A nanobody against a Colwellia response regulator receiver protein

The target is a response regulator receiver protein from Colwellia, possibly a single domain of a larger protein.

Target sequence: MIKVMLVDDSPVILSVIESIIRTEVKHDIELLPFLDPSLAKEKFLNISPDFVITDIDMPNVSGFELIEYIKSVASIPILAMSGSSFDDNCTDTILHCSTLYGADHKILKSELSEKFSELVTEIITTL

Starting nanobody, 113 residues: DVQLQASGGGSVQAGGSLRLSCVASQNLSPKTILGWYRQVPGSQRERVALIHQDEPRYAGSVEGRFTISRDNAKNSIYLQMNNLKPEDSAVYYCRALGPRNYWGQGTQVTVSS

Backbone model:
Amino acid sequence: MIKVMLVDDSPVILSVIESIIRTEVKHDIELLPFLDPSLAKEKFLNISPDFVITDIDMPNVSGFELIEYIKSVASIPILAMSGSSFDDNCTDTILHCSTLYGADHKILKSELSEKFSELVTEIITTL
Amino acid sequence: DVQLQASGGGSVQAGGSLRLSCVASQNLSPKTILGWYRQVPGSQRERVALIHQDEPRYAGSVEGRFTISRDNAKNSIYLQMNNLKPEDSAVYYCRALGPRNYWGQGTQVTVSS
């Protein structure tokens, strides 16, 4: 059972990712979704997830703050995601900066249906 | 802590222009992404424009009409909004996005047809 912490302030994105994991990822995953990145940060040590998926552009606690915190207390892969369901020019800047703060992988939200399951499977097999 | 103060909103007719300003209370790291976001009631805040190390980026809906810029001497960023449309009506927020996340108070932009 692989514990995956998922953080995004959009309930729609959480539901989309849960559905992709359930239908397209063969590994046995305990998905722990958080709408509130402050709560995700607070609960991180108690949960001790194997892998973190986080949005960056969140209004209260940013994904950059969360990535930097997690890297200070653990050595686990972090997948950063950004953007709406539609791509825009701002998203590339945000995702590039996430790697400067320590994200190991990145994905555009516009790419979830096409690339997410393969990327997550690759990350899990290298744990 | 950093404080951001946004200003410059108002009411204009479609086709008009406004310039938003945002002043930071202190210097920000060069890694910090500065930007403008907007929000219509009942919706999430959406990105409008970002600037990082003098490289601007824009949402597709505003590209060609809006220009983000910064003045490091005044700890300020600006959003020049030209050819405004009713769809641009929103509360606009400036943001400093880094490991610490700071928001300005909103400034209302209203574009009438």

The site spans the target's loop residues Ile56, Asp57 and Ser62, helical residues Phe64, Glu65 and Glu68, and a helical stretch from Asn89 to Tyr101. Numbering is sequential along each chain, with no antibody scheme, and residues belong to the nanobody unless identified as the target's. None of these nanobodies has been made or assayed, so every structure and binding effect is a prediction. Each variant is built from, and compared with, the working design, meaning the best so far.

The first variant has tyrosine in place of Ile33 (CDR1), valine in place of His52 (CDR2) and serine in place of Pro99 (CDR3). Computed binding goes down. In the starting design, Ile33 sits against the target's Phe64, Thr93, Ile94 and Cys97, His52 meets its Thr93 and Cys97, and Pro99 its Glu68 and Tyr101. The variant cannot be placed reliably, so with three packing positions altered, the cause stays open.

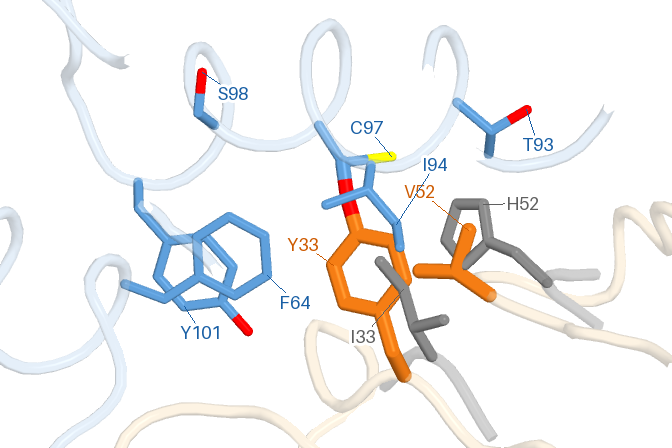
Tyrosine in place of Ile33 and valine in place of His52 near the target's Phe64, Thr93, Ile94 and Cys97, with old side chains gray, new ones orange and target residues blue. Only one of the repeated predictions is pictured each time, with dashes for its possible hydrogen bonds; only those that persist from model to model count as bonds in the text.

Valine in place of Thr32 (CDR1), with methionine in place of Leu50 and lysine in place of Arg57 (both CDR2), leaves computed binding about level. Met50 keeps leucine's contacts with the target's Cys90 and Ile94 and adds its Thr93. Lys57 only grazes the target's Asn89 and Cys90, where arginine rested, and Val32 just brushes its Tyr101. Small gains and losses may cancel. The starting design stays.

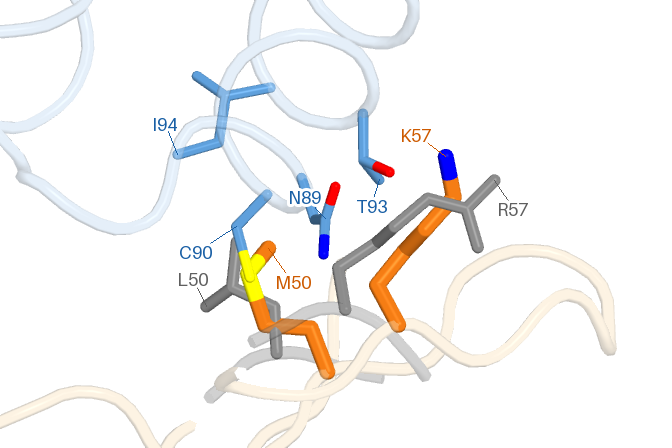
Methionine in place of Leu50 and lysine in place of Arg57, with the target's Asn89, Cys90, Thr93 and Ile94.

Phenylalanine in place of Lys31 (CDR1), together with leucine in place of Arg57, is expected to hurt. Lys31 had only a glancing contact with the target's Tyr101, while Arg57 lay along its Asn89 and Cys90. Both mutations trade a flexible, charged side chain for a hydrophobic one, which may suit these partly polar surroundings poorly, but no dependable pose emerges to check this.

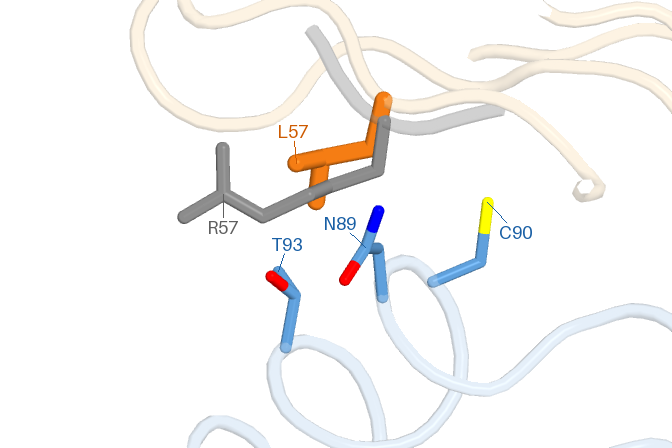
Leucine in place of Arg57, beside the target's Asn89, Cys90 and Thr93.

With proline in place of Gly98 and threonine in place of Pro99, both in CDR3, the nanobody is less likely to bind, by the model. Gly98 had a backbone hydrogen bond to the target's Ser62. Proline lacks an amide hydrogen and restricts the backbone, so shifting it one position could reshape the loop, although the new geometry is uncertain.

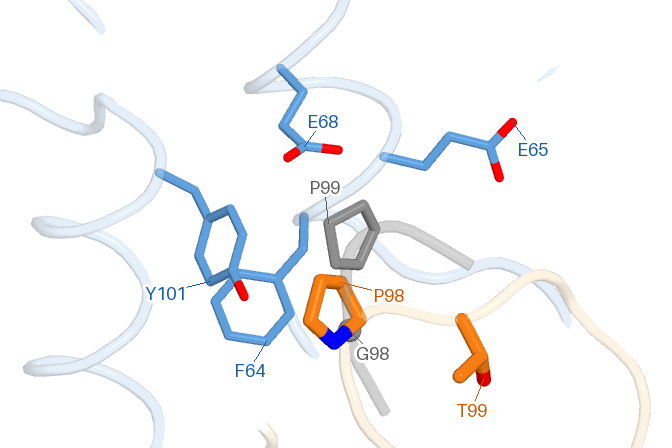
Proline in place of Gly98 and threonine in place of Pro99, near the target's Phe64, Glu65, Glu68 and Tyr101.

The next variant has phenylalanine in place of His52 and lysine in place of Arg57. Computed binding goes up. Histidine reached the target's Thr93 and Cys97, and the larger, nonpolar ring extends along that helix to its His96 and Leu100. Lys57 retains only the target's Cys90, while the Lys31 backbone gains a hydrogen bond to its Tyr101. Broader packing by Phe52 is the likeliest explanation, though it is not tested alone. Both mutations enter the working design.

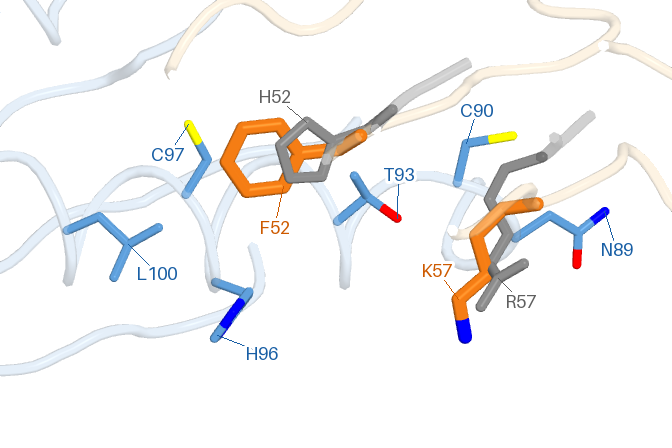
Phenylalanine in place of His52 and lysine in place of Arg57, along the target's Cys90, Thr93, His96, Cys97 and Leu100.

Phenylalanine in place of Leu28 and valine in place of Thr32 in CDR1, plus phenylalanine in place of Leu97 in CDR3, are expected to help. Leu97 met only the target's Phe64, whereas Phe97 also lies against its Ile56, Asp57, Ser62 and Ile94. The ring appears to fill space between loop and helices that leucine left open. Position 28 has no lasting contact before or after, and position 32 still just skims the target's Tyr101. That points to Phe97 without proving it, and all three are carried forward.

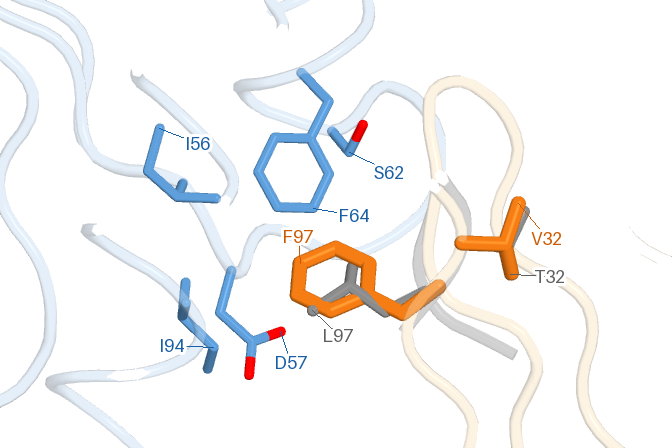
Phenylalanine in place of Leu97 and valine in place of Thr32, with the target's Ile56, Asp57, Ser62, Phe64 and Ile94.

With phenylalanine in place of Tyr58 (CDR2), serine in place of Pro99 and arginine in place of Asn101 (CDR3), computed binding goes down sharply. Tyr58 was peripheral, but Pro99 hydrogen-bonded through its backbone to the target's Ser62 and rested on its Glu65 and Tyr101, and Asn101 bonded to the backbone of the target's Asn60. A looser CDR3 crowded by arginine is conceivable, but the model finds no convincing arrangement.

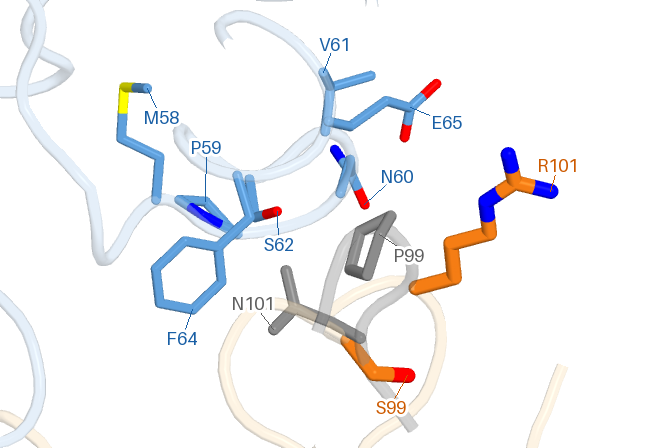
Serine in place of Pro99 and arginine in place of Asn101, laid onto the earlier design's pose near the target's Asn60, Ser62, Phe64 and Glu65.

Leucine in place of Ile33 and tyrosine in place of Phe97 make the nanobody much less likely to bind, by the model. Leu33 keeps isoleucine's partners, the target's Phe64, Ile94 and Cys97. Tyr97 gains hydrogen bonds to the backbone of the target's Ile56, Asp57 and Met58 but loses its Ile94, and Pro99 loses the target's Glu65. The new bonds may not repay the cost of burying a hydroxyl, or leucine's different branching may fit poorly.

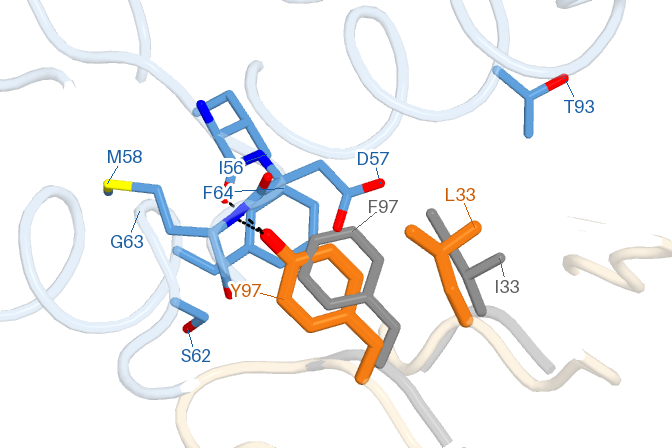
Tyrosine in place of Phe97 and leucine in place of Ile33, by the target's Ile56, Asp57, Met58 and Phe64.

Arginine in place of Lys31, leucine in place of Pro99 and aspartate in place of Asn101 leave computed binding essentially unchanged. Arg31 keeps lysine's hydrogen bonds to the target's Leu100 and Tyr101 and adds a salt bridge to its Glu68. Leu99 also reaches that glutamate but gives up the bond to the target's Ser62. Asp101 loses asparagine's hydrogen bond and sits near the like charge of the target's Asp57. The effects may offset one another, and none of these mutations is kept.

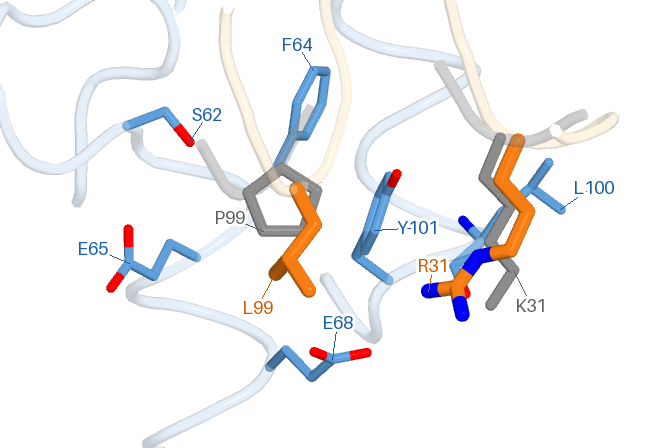
Leucine in place of Pro99 and arginine in place of Lys31, with the target's Ser62, Glu65, Glu68, Leu100 and Tyr101.

Arginine in place of Leu50 and lysine in place of Arg95 (CDR3) are expected to hurt badly. The contacts explain little: Arg50 still meets the target's Cys90 and Ile94, and Lys95 preserves the salt bridge to its Asp57, though Lys57 loses the target's Cys90. A charge against that nonpolar patch may be costly, or lysine may hold the aspartate less well than arginine's forked head does.

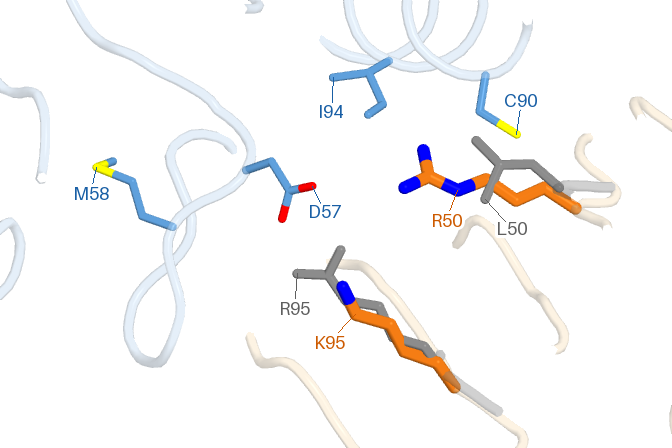
Arginine in place of Leu50 and lysine in place of Arg95, facing the target's Asp57, Met58, Cys90 and Ile94.

CDR3 then receives glutamine in place of Phe97, asparagine in place of Pro99 and proline in place of Asn101. Computed binding goes down steeply, and no trustworthy complex is obtained. The mutations remove the ring lying against the target's Ile56 and Phe64, the proline at its Ser62 and the side chain bonded to its Asn60. Lost packing and an altered loop shape are both plausible causes.

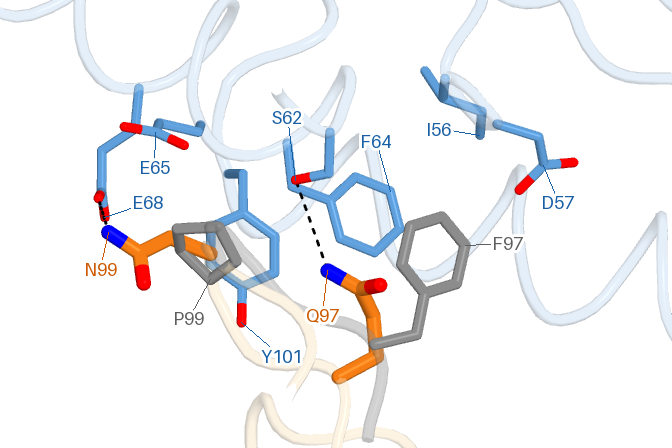
Asparagine in place of Pro99 and glutamine in place of Phe97, near the target's Ile56, Ser62, Phe64, Glu65 and Tyr101.

A variant with alanine in place of Leu50, histidine in place of Pro99 and aspartate in place of Asn101 is less likely to bind, by the model. Alanine loses leucine's hold on the target's Cys90 and Ile94. His99 trades the bond to the target's Ser62 for bonds to its Glu68 and Tyr101, and Asp101 again lies near the target's Asp57. Lys31 and Phe97 also shed some packing. The new polar contacts apparently do not make up for the nonpolar ones lost.

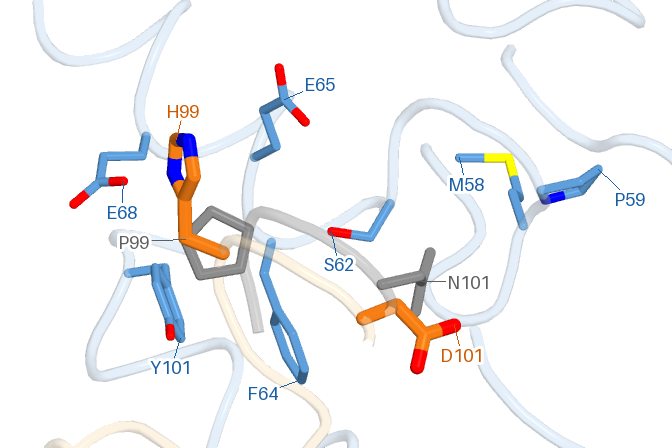
Histidine in place of Pro99 and aspartate in place of Asn101, with the target's Ser62, Glu65, Glu68 and Tyr101.

Tyrosine in place of Ile33, glycine in place of Tyr58 and methionine in place of Asn101 are expected to hurt a great deal. As with the earlier Tyr33 variant, the pose is unresolved. Tyrosine may be too bulky for isoleucine's place against the target's Phe64, Ile94 and Cys97. However, glycine could also loosen CDR2, and methionine cannot keep the hydrogen bond to the target's Asn60.

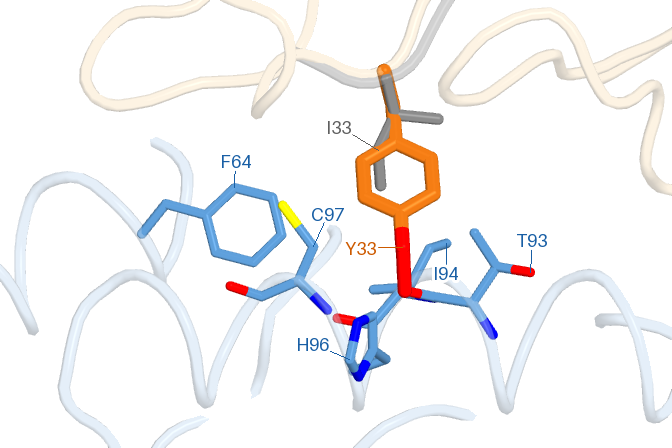
Tyrosine in place of Ile33, among the target's Phe64, Thr93, Ile94, His96 and Cys97.

With arginine in place of Lys31, leucine in place of Ile33 and leucine in place of Pro99, computed binding goes down. Leu33 keeps the same partners, but Arg31 forms no salt bridge this time, and Leu99 loses the target's Ser62 and Glu65. Phe97 comes away from the target's Ile56, Asp57 and Ile94, even as Tyr37 gains a hydrogen bond to that aspartate. Arg31 and Leu99 were tolerated alongside Asp101, so suspicion falls on Leu33, now present in two variants that score lower.

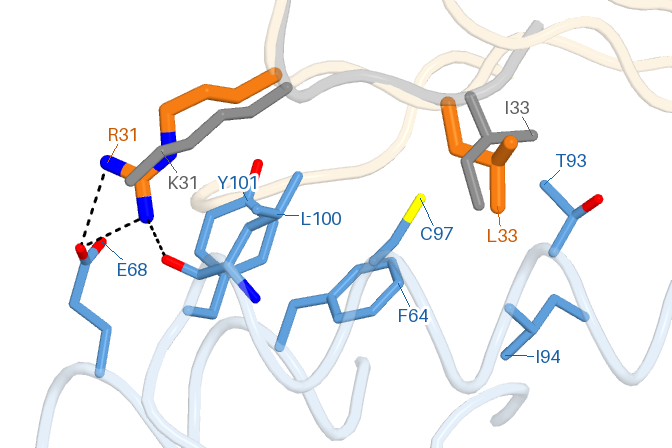
Leucine in place of Ile33 and arginine in place of Lys31, with the target's Phe64, Ile94, Cys97, Leu100 and Tyr101.

Serine in place of Pro30 (CDR1), methionine in place of Leu50 and aspartate in place of Asn101 make the nanobody more likely to bind, by the model. The mutated residues' contacts do not show why. Position 30 stays off the target, Met50 keeps the target's Cys90 but loses its Ile94, and Asp101 exchanges a hydrogen bond for a nearby like charge, the target's Asp57. Elsewhere, Lys57 leaves the target's Cys90 and bonds to its Thr93, Pro99 gains its Phe64, and Phe97 loses its Ile94, suggesting a small reseating of the nanobody. This becomes the working design.

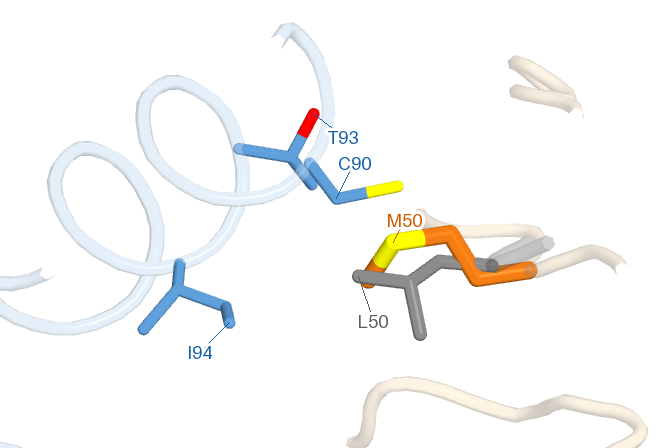
Methionine in place of Leu50, beside the target's Cys90, Thr93 and Ile94.

Arginine in place of Phe52, lysine in place of Arg95 and histidine in place of Phe97 send computed binding far down. Both rings, one on the target's Thr93, Cys97 and Leu100 and the other by its Ile56 and Phe64, give way to more polar groups, and the partner of the target's Asp57 is shortened. Any of these could contribute, since the model cannot settle on a binding position.

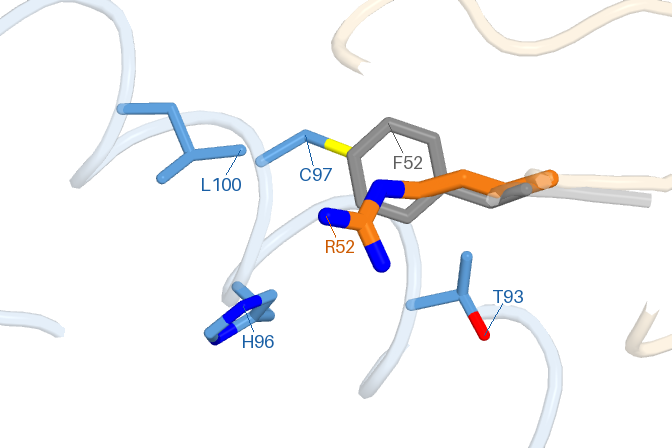
Arginine in place of Phe52, over the target's Thr93, His96, Cys97 and Leu100.

Leucine in place of Lys31, isoleucine in place of Met50 and glutamine in place of Phe52 are expected to hurt severely. Leu31 still rests on the target's Leu100 and Tyr101 but cannot make lysine's hydrogen bond to the backbone of that leucine. Ile50 adds the target's Thr93, while Gln52 holds only its Cys97, losing its Thr93 and Leu100. The missing bond and the thinner cover on the helix probably outweigh the gain.

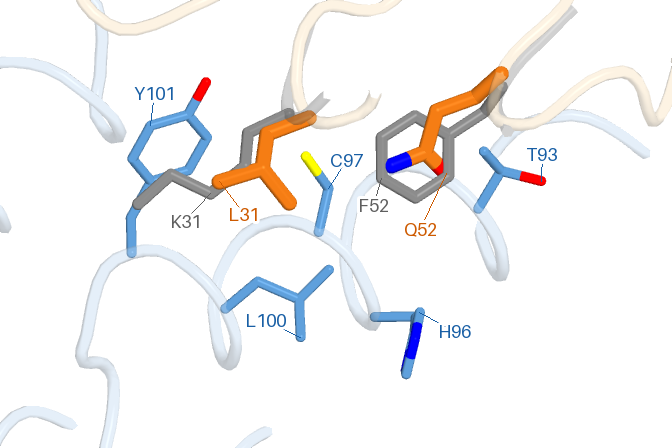
Leucine in place of Lys31 and glutamine in place of Phe52, along the target's Thr93, Cys97, Leu100 and Tyr101.

The best design overall is therefore the working design carrying Phe28, Ser30, Val32, Met50, Phe52, Lys57, Phe97 and Asp101. Its computed binding is far above that of the start, with moderate confidence in the modelled interface.

Final sequence: DVQLQASGGGSVQAGGSLRLSCVASQNFSSKVILGWYRQVPGSQRERVAMIFQDEPKYAGSVEGRFTISRDNAKNSIYLQMNNLKPEDSAVYYCRAFGPRDYWGQGTQVTVSS

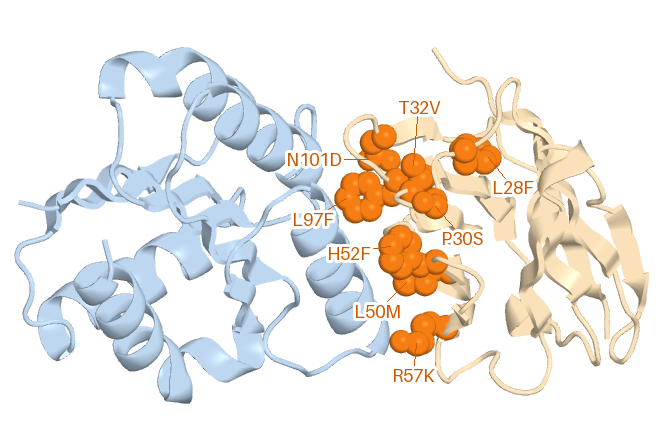
The whole final complex, with the target pale blue, the nanobody pale orange and side chains that differ from the start as orange spheres.

The predictions favor nonpolar packing at three positions: phenylalanine at 52 on the target's Thr93, Cys97 and Leu100, phenylalanine at 97 by its Ile56 and Phe64, and isoleucine at 33 against its Phe64, Ile94 and Cys97. Position 50 suits leucine or methionine beside the target's Cys90. Around these, the model prefers Arg95 paired with the target's Asp57, Gly98 and Pro99 bonding through their backbones to its Ser62, a long basic side chain at 31 reaching the backbone of its Leu100, and lysine or arginine at 57 near its Asn89. Aspartate at 101 is tolerated despite the neighboring like charge.

Because the mutations came in groups, the warnings are inferences. The predictions argue against polar replacements for the rings at 52 and 97, leucine or tyrosine at 33, alanine or arginine at 50, lysine at 95, hydrophobic residues at 31 and relocating the CDR3 proline. They also discourage giving up close nonpolar fit for extra hydrogen bonds.